Side-chain edits in a minibinder against GEO12048p1

Target, GEO12048p1 from Schizophora: MQEAETDPKRTKSYVEEVFRKVQEKPGVEDILIMNHSGVPVKTSMDRQEGLQYACLYDNLREKCQAFLSKMEPAQNLTLLRVRTKYHEVLITPDAKITVLVVQNAKDTFLNIKG

Starting binder, 70 residues: MSLALLLKLLEIYDDPNDGNSIDILIISNKGVIDIILETDDIDDIENAGDVMEELYEKLEEIYEEIKKER

This is the structural model for those sequences.
Amino acid sequence: MQEAETDPKRTKSYVEEVFRKVQEKPGVEDILIMNHSGVPVKTSMDRQEGLQYACLYDNLREKCQAFLSKMEPAQNLTLLRVRTKYHEVLITPDAKITVLVVQNAKDTFLNIKG
Amino acid sequence: MSLALLLKLLEIYDDPNDGNSIDILIISNKGVIDIILETDDIDDIENAGDVMEELYEKLEEIYEEIKKER
């Protein structure tokens, strides 16, 4: 039952399902799904922004994976979270795609504390 | 399978950024590494290279510290 990874229709269906599941989460501003070459497959960003994010964060993902492999050859990145003062970017490699999510939770977190 | 972790983290919001640094959380199949960088310019593509170099230097420091511990 692993033939779905080589079938373009099943890959497209999986991408659509992932996009929808992520979109339902709180504070999600944008979603960028890339192939393993760092090329956007589906995104909520405009074209230029999506390409900039893909270039930046797939390169960062690669650097982090290289470090992990240096520590132990079998060590693989599960998730990378980059928290800036503006938002959080979460990157997870998954089978044939890499999922990148931009989350803005500043108002939600502050309301919980108050 | 990594997707499950992503979906769980998107529902769990712990702390906001303090505004003067970049917090990088690296989760692997073997553990978790948390790195704080003194720059907030990763969103600017021209500065991404400098941020990556700083990250790499921090990762080397962490690697050396881990090798010392038992």

The site has a strand at its center and a flank on either side. Binder residues 23 to 27 pair with the target strand running from T78 to R83. The binder's first helix lies over target L79, L90 and V101, reaching V18, K21 and K25, while its second helix faces target L56, L60, F67 and M71. All structures and binding effects here come from computation, and none is an experimental measurement. Each mutant is built on the best design so far, the incumbent, and compared with it. Edits always refer to binder positions.

L25M+I33V+L59T ranks level with the starting design. Binder M25 keeps the backbone pairing and packing that leucine has with target R81. The smaller V33 gives up target M71 but still reaches F67, as does binder T59. These substitutions seem tolerated together, but the starting design remains the incumbent.

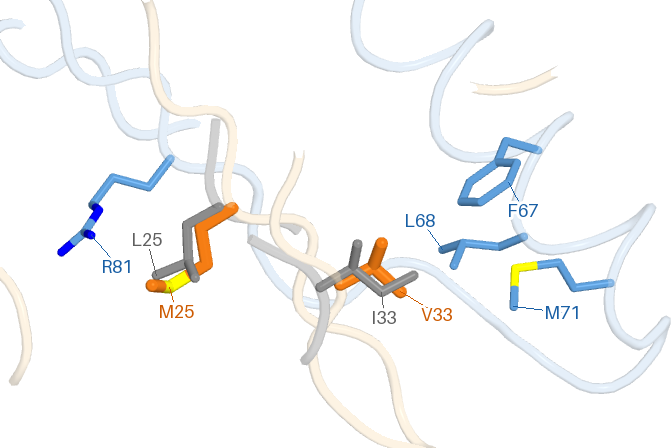
L25M and I33V near target F67, M71 and R81, with old side chains gray, new ones orange and target residues blue. In every panel, a dashed line is a polar contact in that particular model; the discussion ignores those that don't recur across predictions.

With L7V+L25F+L59A, predicted affinity decreases. Binder L7 rests against target K21, V22 and K25, whereas valine only grazes K25. Binder F25 adds packing on target R83 and A59 still meets F67, though binder I24 and Y63 lose their packing on target V82 and F67. The shorter side chain at 7 is a plausible cost.

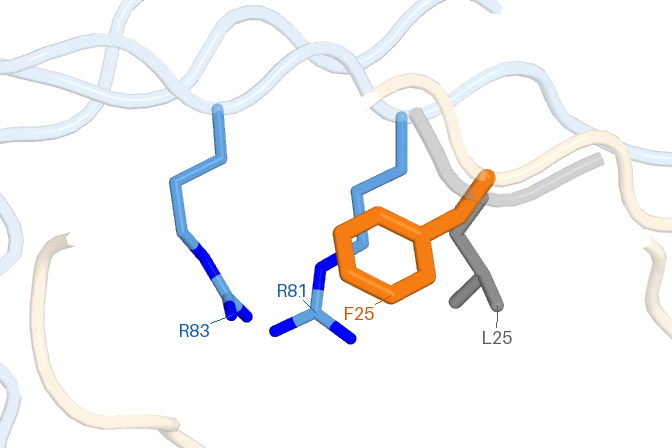
L25F beside target R81 and R83.

Y13P+D15P+L25T leaves predicted affinity essentially unchanged. Binder P13 trades target F109 for T108, while P15 picks up F109 and a backbone hydrogen bond to R83. Binder T25 stays paired with target R81 but stops packing on it, and the salt bridge from binder D14 to target R83 disappears. Gains and losses may cancel.

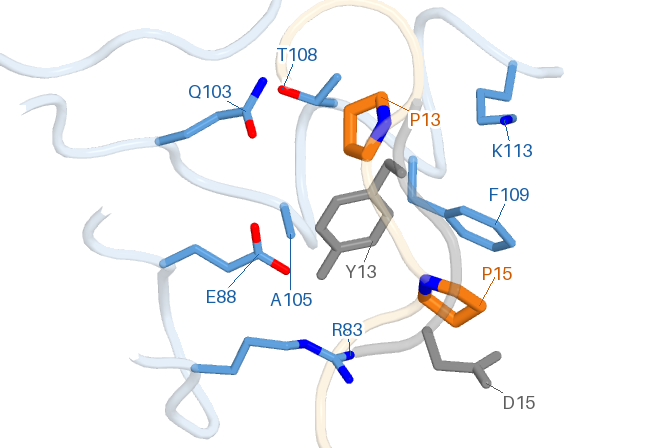
Y13P and D15P near target R83, A105, T108 and F109.

L5F+D14Q+D23T also ties with the incumbent in silico. Binder Q14 gives up the salt bridge to target R83, but it also removes a negative charge next to target E88, which may be an even trade. Binder F5 still packs on target L79. T23 keeps its pairing with target R83, a bond made by the backbone.

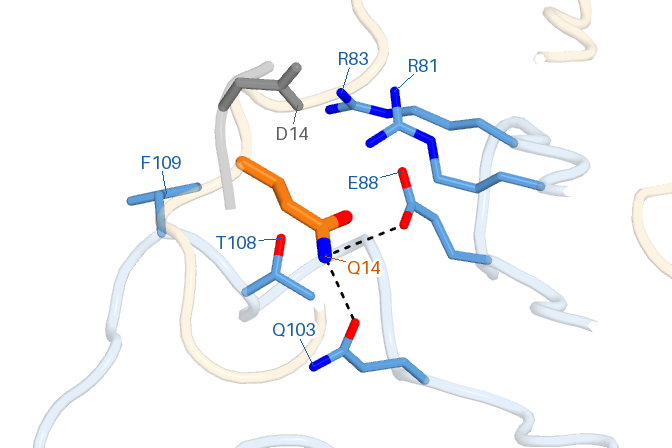
D14Q among target R81, R83 and E88.

For L10N+D43H+Y63L, the ranking hardly moves. Binder L10 packs on target K25, L90, V101 and Q103, and the small, polar asparagine retains only a brush with K25. Binder H43 swaps a hydrogen bond to target Y57 for packing on Y53, and L63 extends from F67 to K70 and M71. That may compensate, but the contacts do not really explain why losing so much at 10 is tolerated.

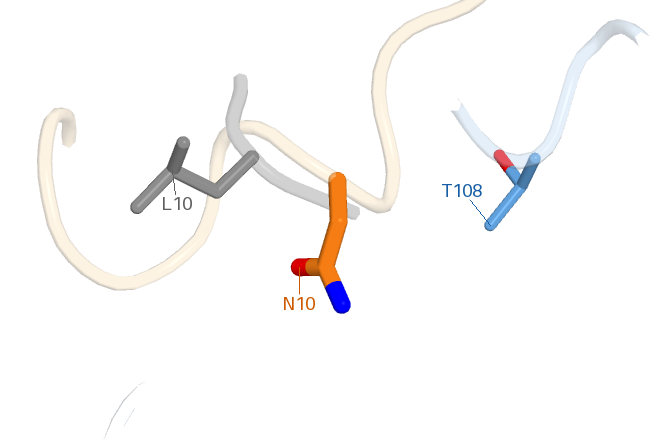
L10N with target T108, the old binder superimposed on the new pose.

S2N+N17P+I27Y outperforms the incumbent in silico. Binder N2 stays on target T78 and adds a hydrogen bond to the P93 backbone. P17 shifts from target K85 to R83 and T84, and may stiffen its loop. Y27 preserves the strand pairing and the packing on target L79 while reaching R81, where an aromatic ring suits the long arginine side chain. Binder D23 also takes over the salt bridge to target R83 from D14. Credit cannot be divided among the edits, and all three carry forward in the new incumbent.

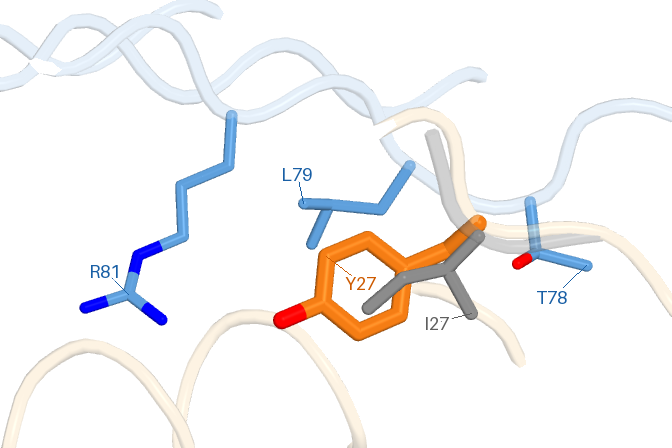
I27Y beside target T78, L79 and R81.

E11I+Y27K+I33V ranks lower. Isoleucine cannot form the salt bridge that binder E11 makes with target K25. Binder K27 keeps the backbone bonds but no longer packs on target R81, whose positive charge it shares. V33 again loses target M71, but that edit has already appeared in a neutral mutant, so suspicion falls more on the other two.

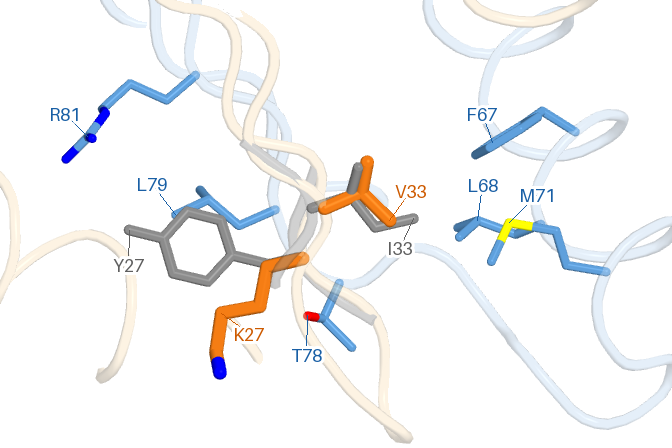
Y27K and I33V with target F67, M71, L79 and R81.

L3F+L9K+E11R is predicted to destabilize the complex. Binder F3 spreads from target V18 onto K21 and V22, but binder L7 loses those same residues, so the ring may simply displace its neighbor. K9 loses packing on target L90, and R11 replaces the partner of target K25 with a like charge. Either charge edit could contribute.

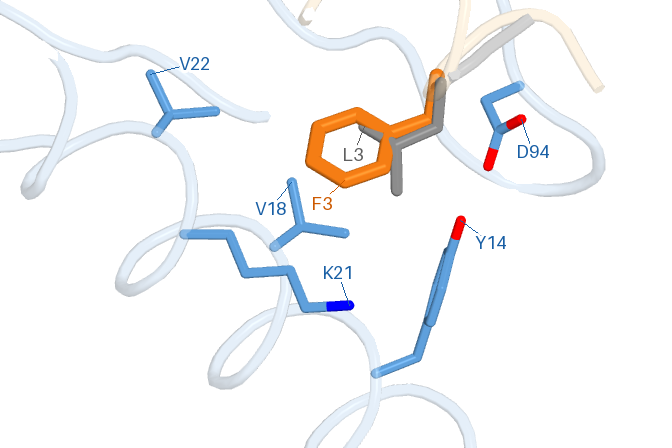
L3F among target Y14, V18, K21, V22 and D94.

Predicted affinity increases with G31Q+A48T+I66W. Binder G31 has no lasting contact, while glutamine can reach target Q75 and hydrogen-bond to it. W66 offers target M71 a broader surface than isoleucine does, and T48 loses alanine's faint touch on L56. Elsewhere, binder Y27 gains a hydrogen bond to target R81, D43 gains one to Y86, and E46 packs on Y53. The benefit could be direct or come from these adjustments. This mutant becomes the incumbent, with all three edits kept.

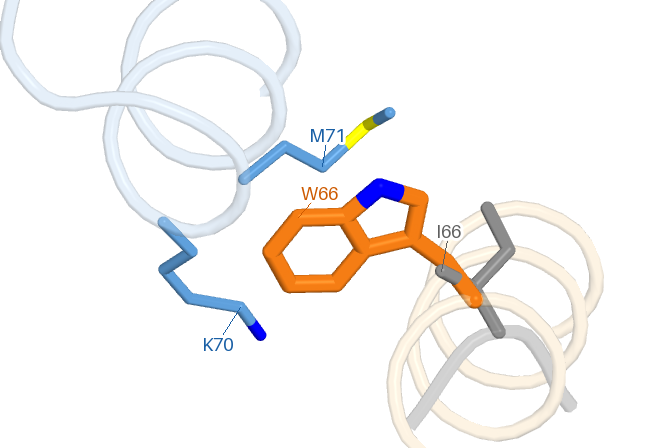
I66W next to target K70 and M71.

L5K+E11M+N29S underperforms in silico. Binder K5 still lies on target L79, and S29 reproduces asparagine's hydrogen bonds to N76. The clearest change is at binder M11, which loses the salt bridge and scarcely reaches target K25. Neighboring binder L10 also lets go of target L90 and its backbone bond to Q103, suggesting that this end of the helix sits less well.

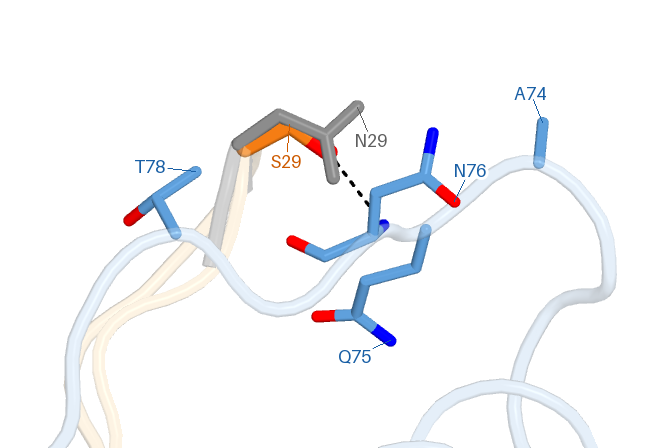
N29S near target Q75, N76 and T78.

Y13V+L25R+E60Q ranks far lower. Binder R25 loses both the backbone pairing with target R81 and the packing on R81 and R83, and binder D23 loses its salt bridge to R83. Methionine, phenylalanine and threonine all preserve the pairing at 25, so repulsion from the target arginines is a reasonable inference. Binder V13 also moves from target F109 to T108, and Q60 drops the salt bridge to K70.

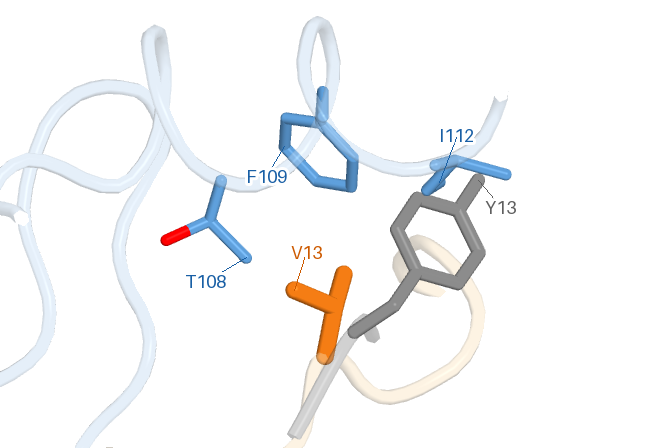
Y13V near target T108, F109 and I112.

E11R+Y13Q+E46A decreases predicted affinity. Binder R11 makes no lasting contact, and Q13 exchanges packing on target F109 for a glancing touch on T108. Binder E46 packs on target Y53, L56 and Y57 and hydrogen-bonds to Q52, Y57 and H87, all of which alanine loses. Every edit removes something, so none can be singled out.

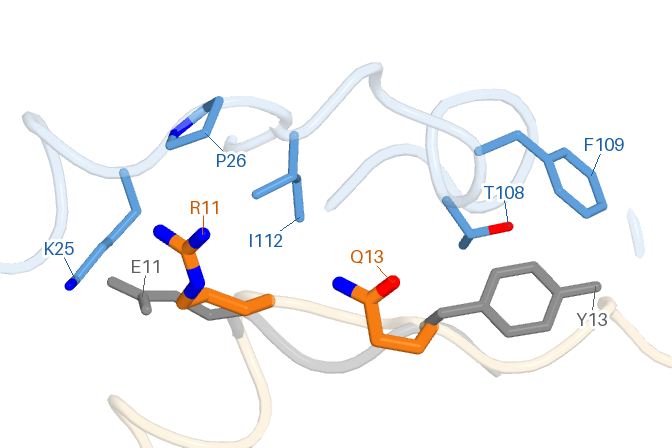
Y13Q and E11R with target K25, P26, T108 and F109.

L7F+I42V+E60A makes no clear difference to the ranking. Binder F7 loses target V22 but, unlike valine earlier, still covers K21 and K25. V42 keeps target T84 and adds Y86. A60 abandons the salt bridge to target K70, which suggests that this pair matters little and is unlikely to explain the large drop in the mutant containing E60Q.

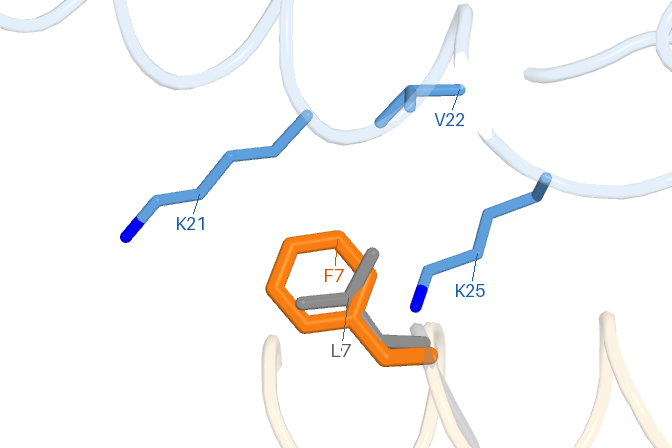
L7F against target K21, V22 and K25.

Predicted affinity falls sharply with E11I+Y27R+Q31L. Binder I11 loses target K25 altogether. R27 holds the strand pairing but loses tyrosine's packing and hydrogen bond with target R81, again placing positive charge near an arginine. Binder L31 finds target L68 and M71 at the expense of its hydrogen bond to Q75. The new hydrophobic contact apparently cannot offset the combined losses.

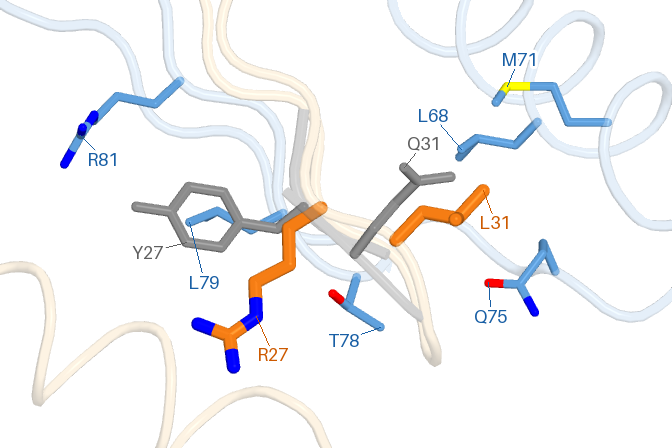
Y27R and Q31L with target L68, M71, Q75 and R81.

E11H+D23Y+N29M is predicted to destabilize the complex substantially. Binder H11 turns to target P26 and Q103, leaving K25 without its salt bridge. Y23 still pairs with and packs on target R83 but cannot supply a countercharge. M29 loses the hydrogen bonds to target N76 that asparagine and serine both make. Polar anchors thus vanish on the helix and at both ends of the strand, which may account for the size of the drop.

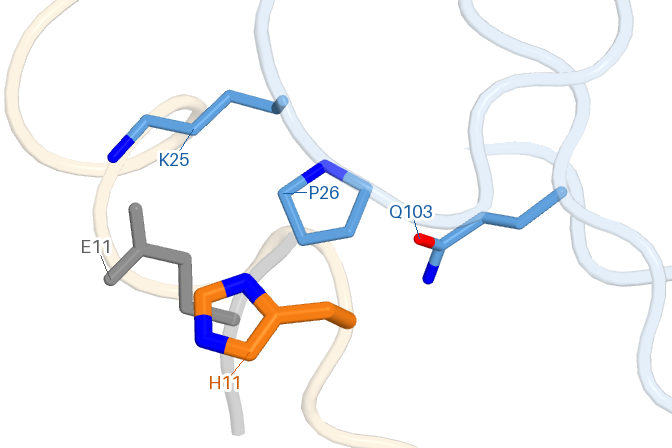
E11H near target K25, P26 and Q103.

P16E+I26W+L59F underperforms by a wide margin in silico. Binder I26 fits among target C64, L68 and L80, while tryptophan contacts only L68 and is probably too bulky for that spot. Binder F59 adds target C64 to its contact with F67, possibly crowding the same space. E16 moves from target A105 to F109, and binder D14 and D15 lose their bonds to target R81 and R83, so the loop may share the blame.

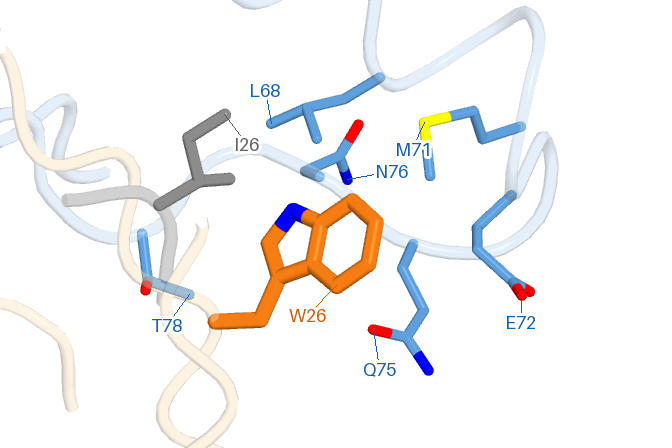
I26W near target L68, M71 and Q75, with the old binder superimposed on the new pose.

The best design overall is S2N+N17P+I27Y+G31Q+A48T+I66W, which ranks far higher than the start and has a confidently predicted interface: MNLALLLKLLEIYDDPPDGNSIDILIYSNKQVIDIILETDDIDDIENTGDVMEELYEKLEEIYEEWKKER

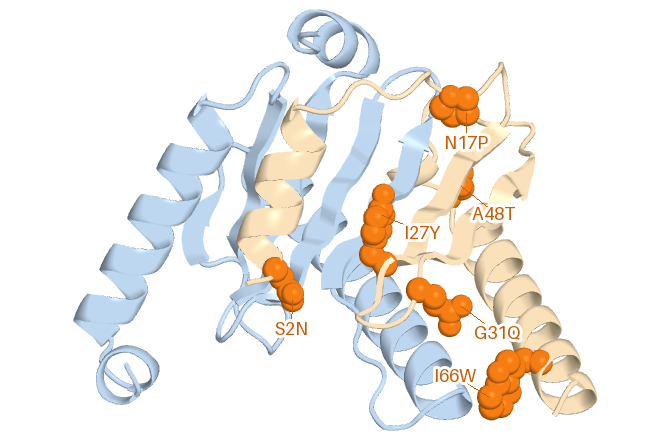
The final complex, with the target pale blue, the binder pale orange and side chains that differ from the start as orange spheres.

The predictions favor a binder whose strand stays paired with target T78 to R83, though every lesson here is inferred from edits made in groups. Along that strand, they favor aspartate at binder 23 opposite target R83, an uncharged side chain at 25, a compact hydrophobic one at 26 and tyrosine at 27 against target L79 and R81. Positive charge at binder 25 or 27 and tryptophan at 26 appear only in mutants that rank lower.

On the first helix, the models favor hydrophobic side chains at binder 6, 7 and 9, with 7 large enough to cover target K21 and K25. Glutamate at binder 11, opposite target K25, is the most consistent signal: every mutant that replaces it ranks lower, although it is never changed alone.

Around the edges, the preferred design has small polar residues at binder 2 and 29 for the target backbone at P93 and N76, proline at 17, glutamine at 31 for target Q75 and glutamate at 46 for target Y57 and H87. Hydrophobic side chains on the second helix, including tryptophan at 66, cover target F67 and M71. Binder positions 10 and 60 look more forgiving than their contacts suggest. Above all, the predictions favor keeping the strand pairing intact and avoiding positive charge opposite target K25, R81 and R83.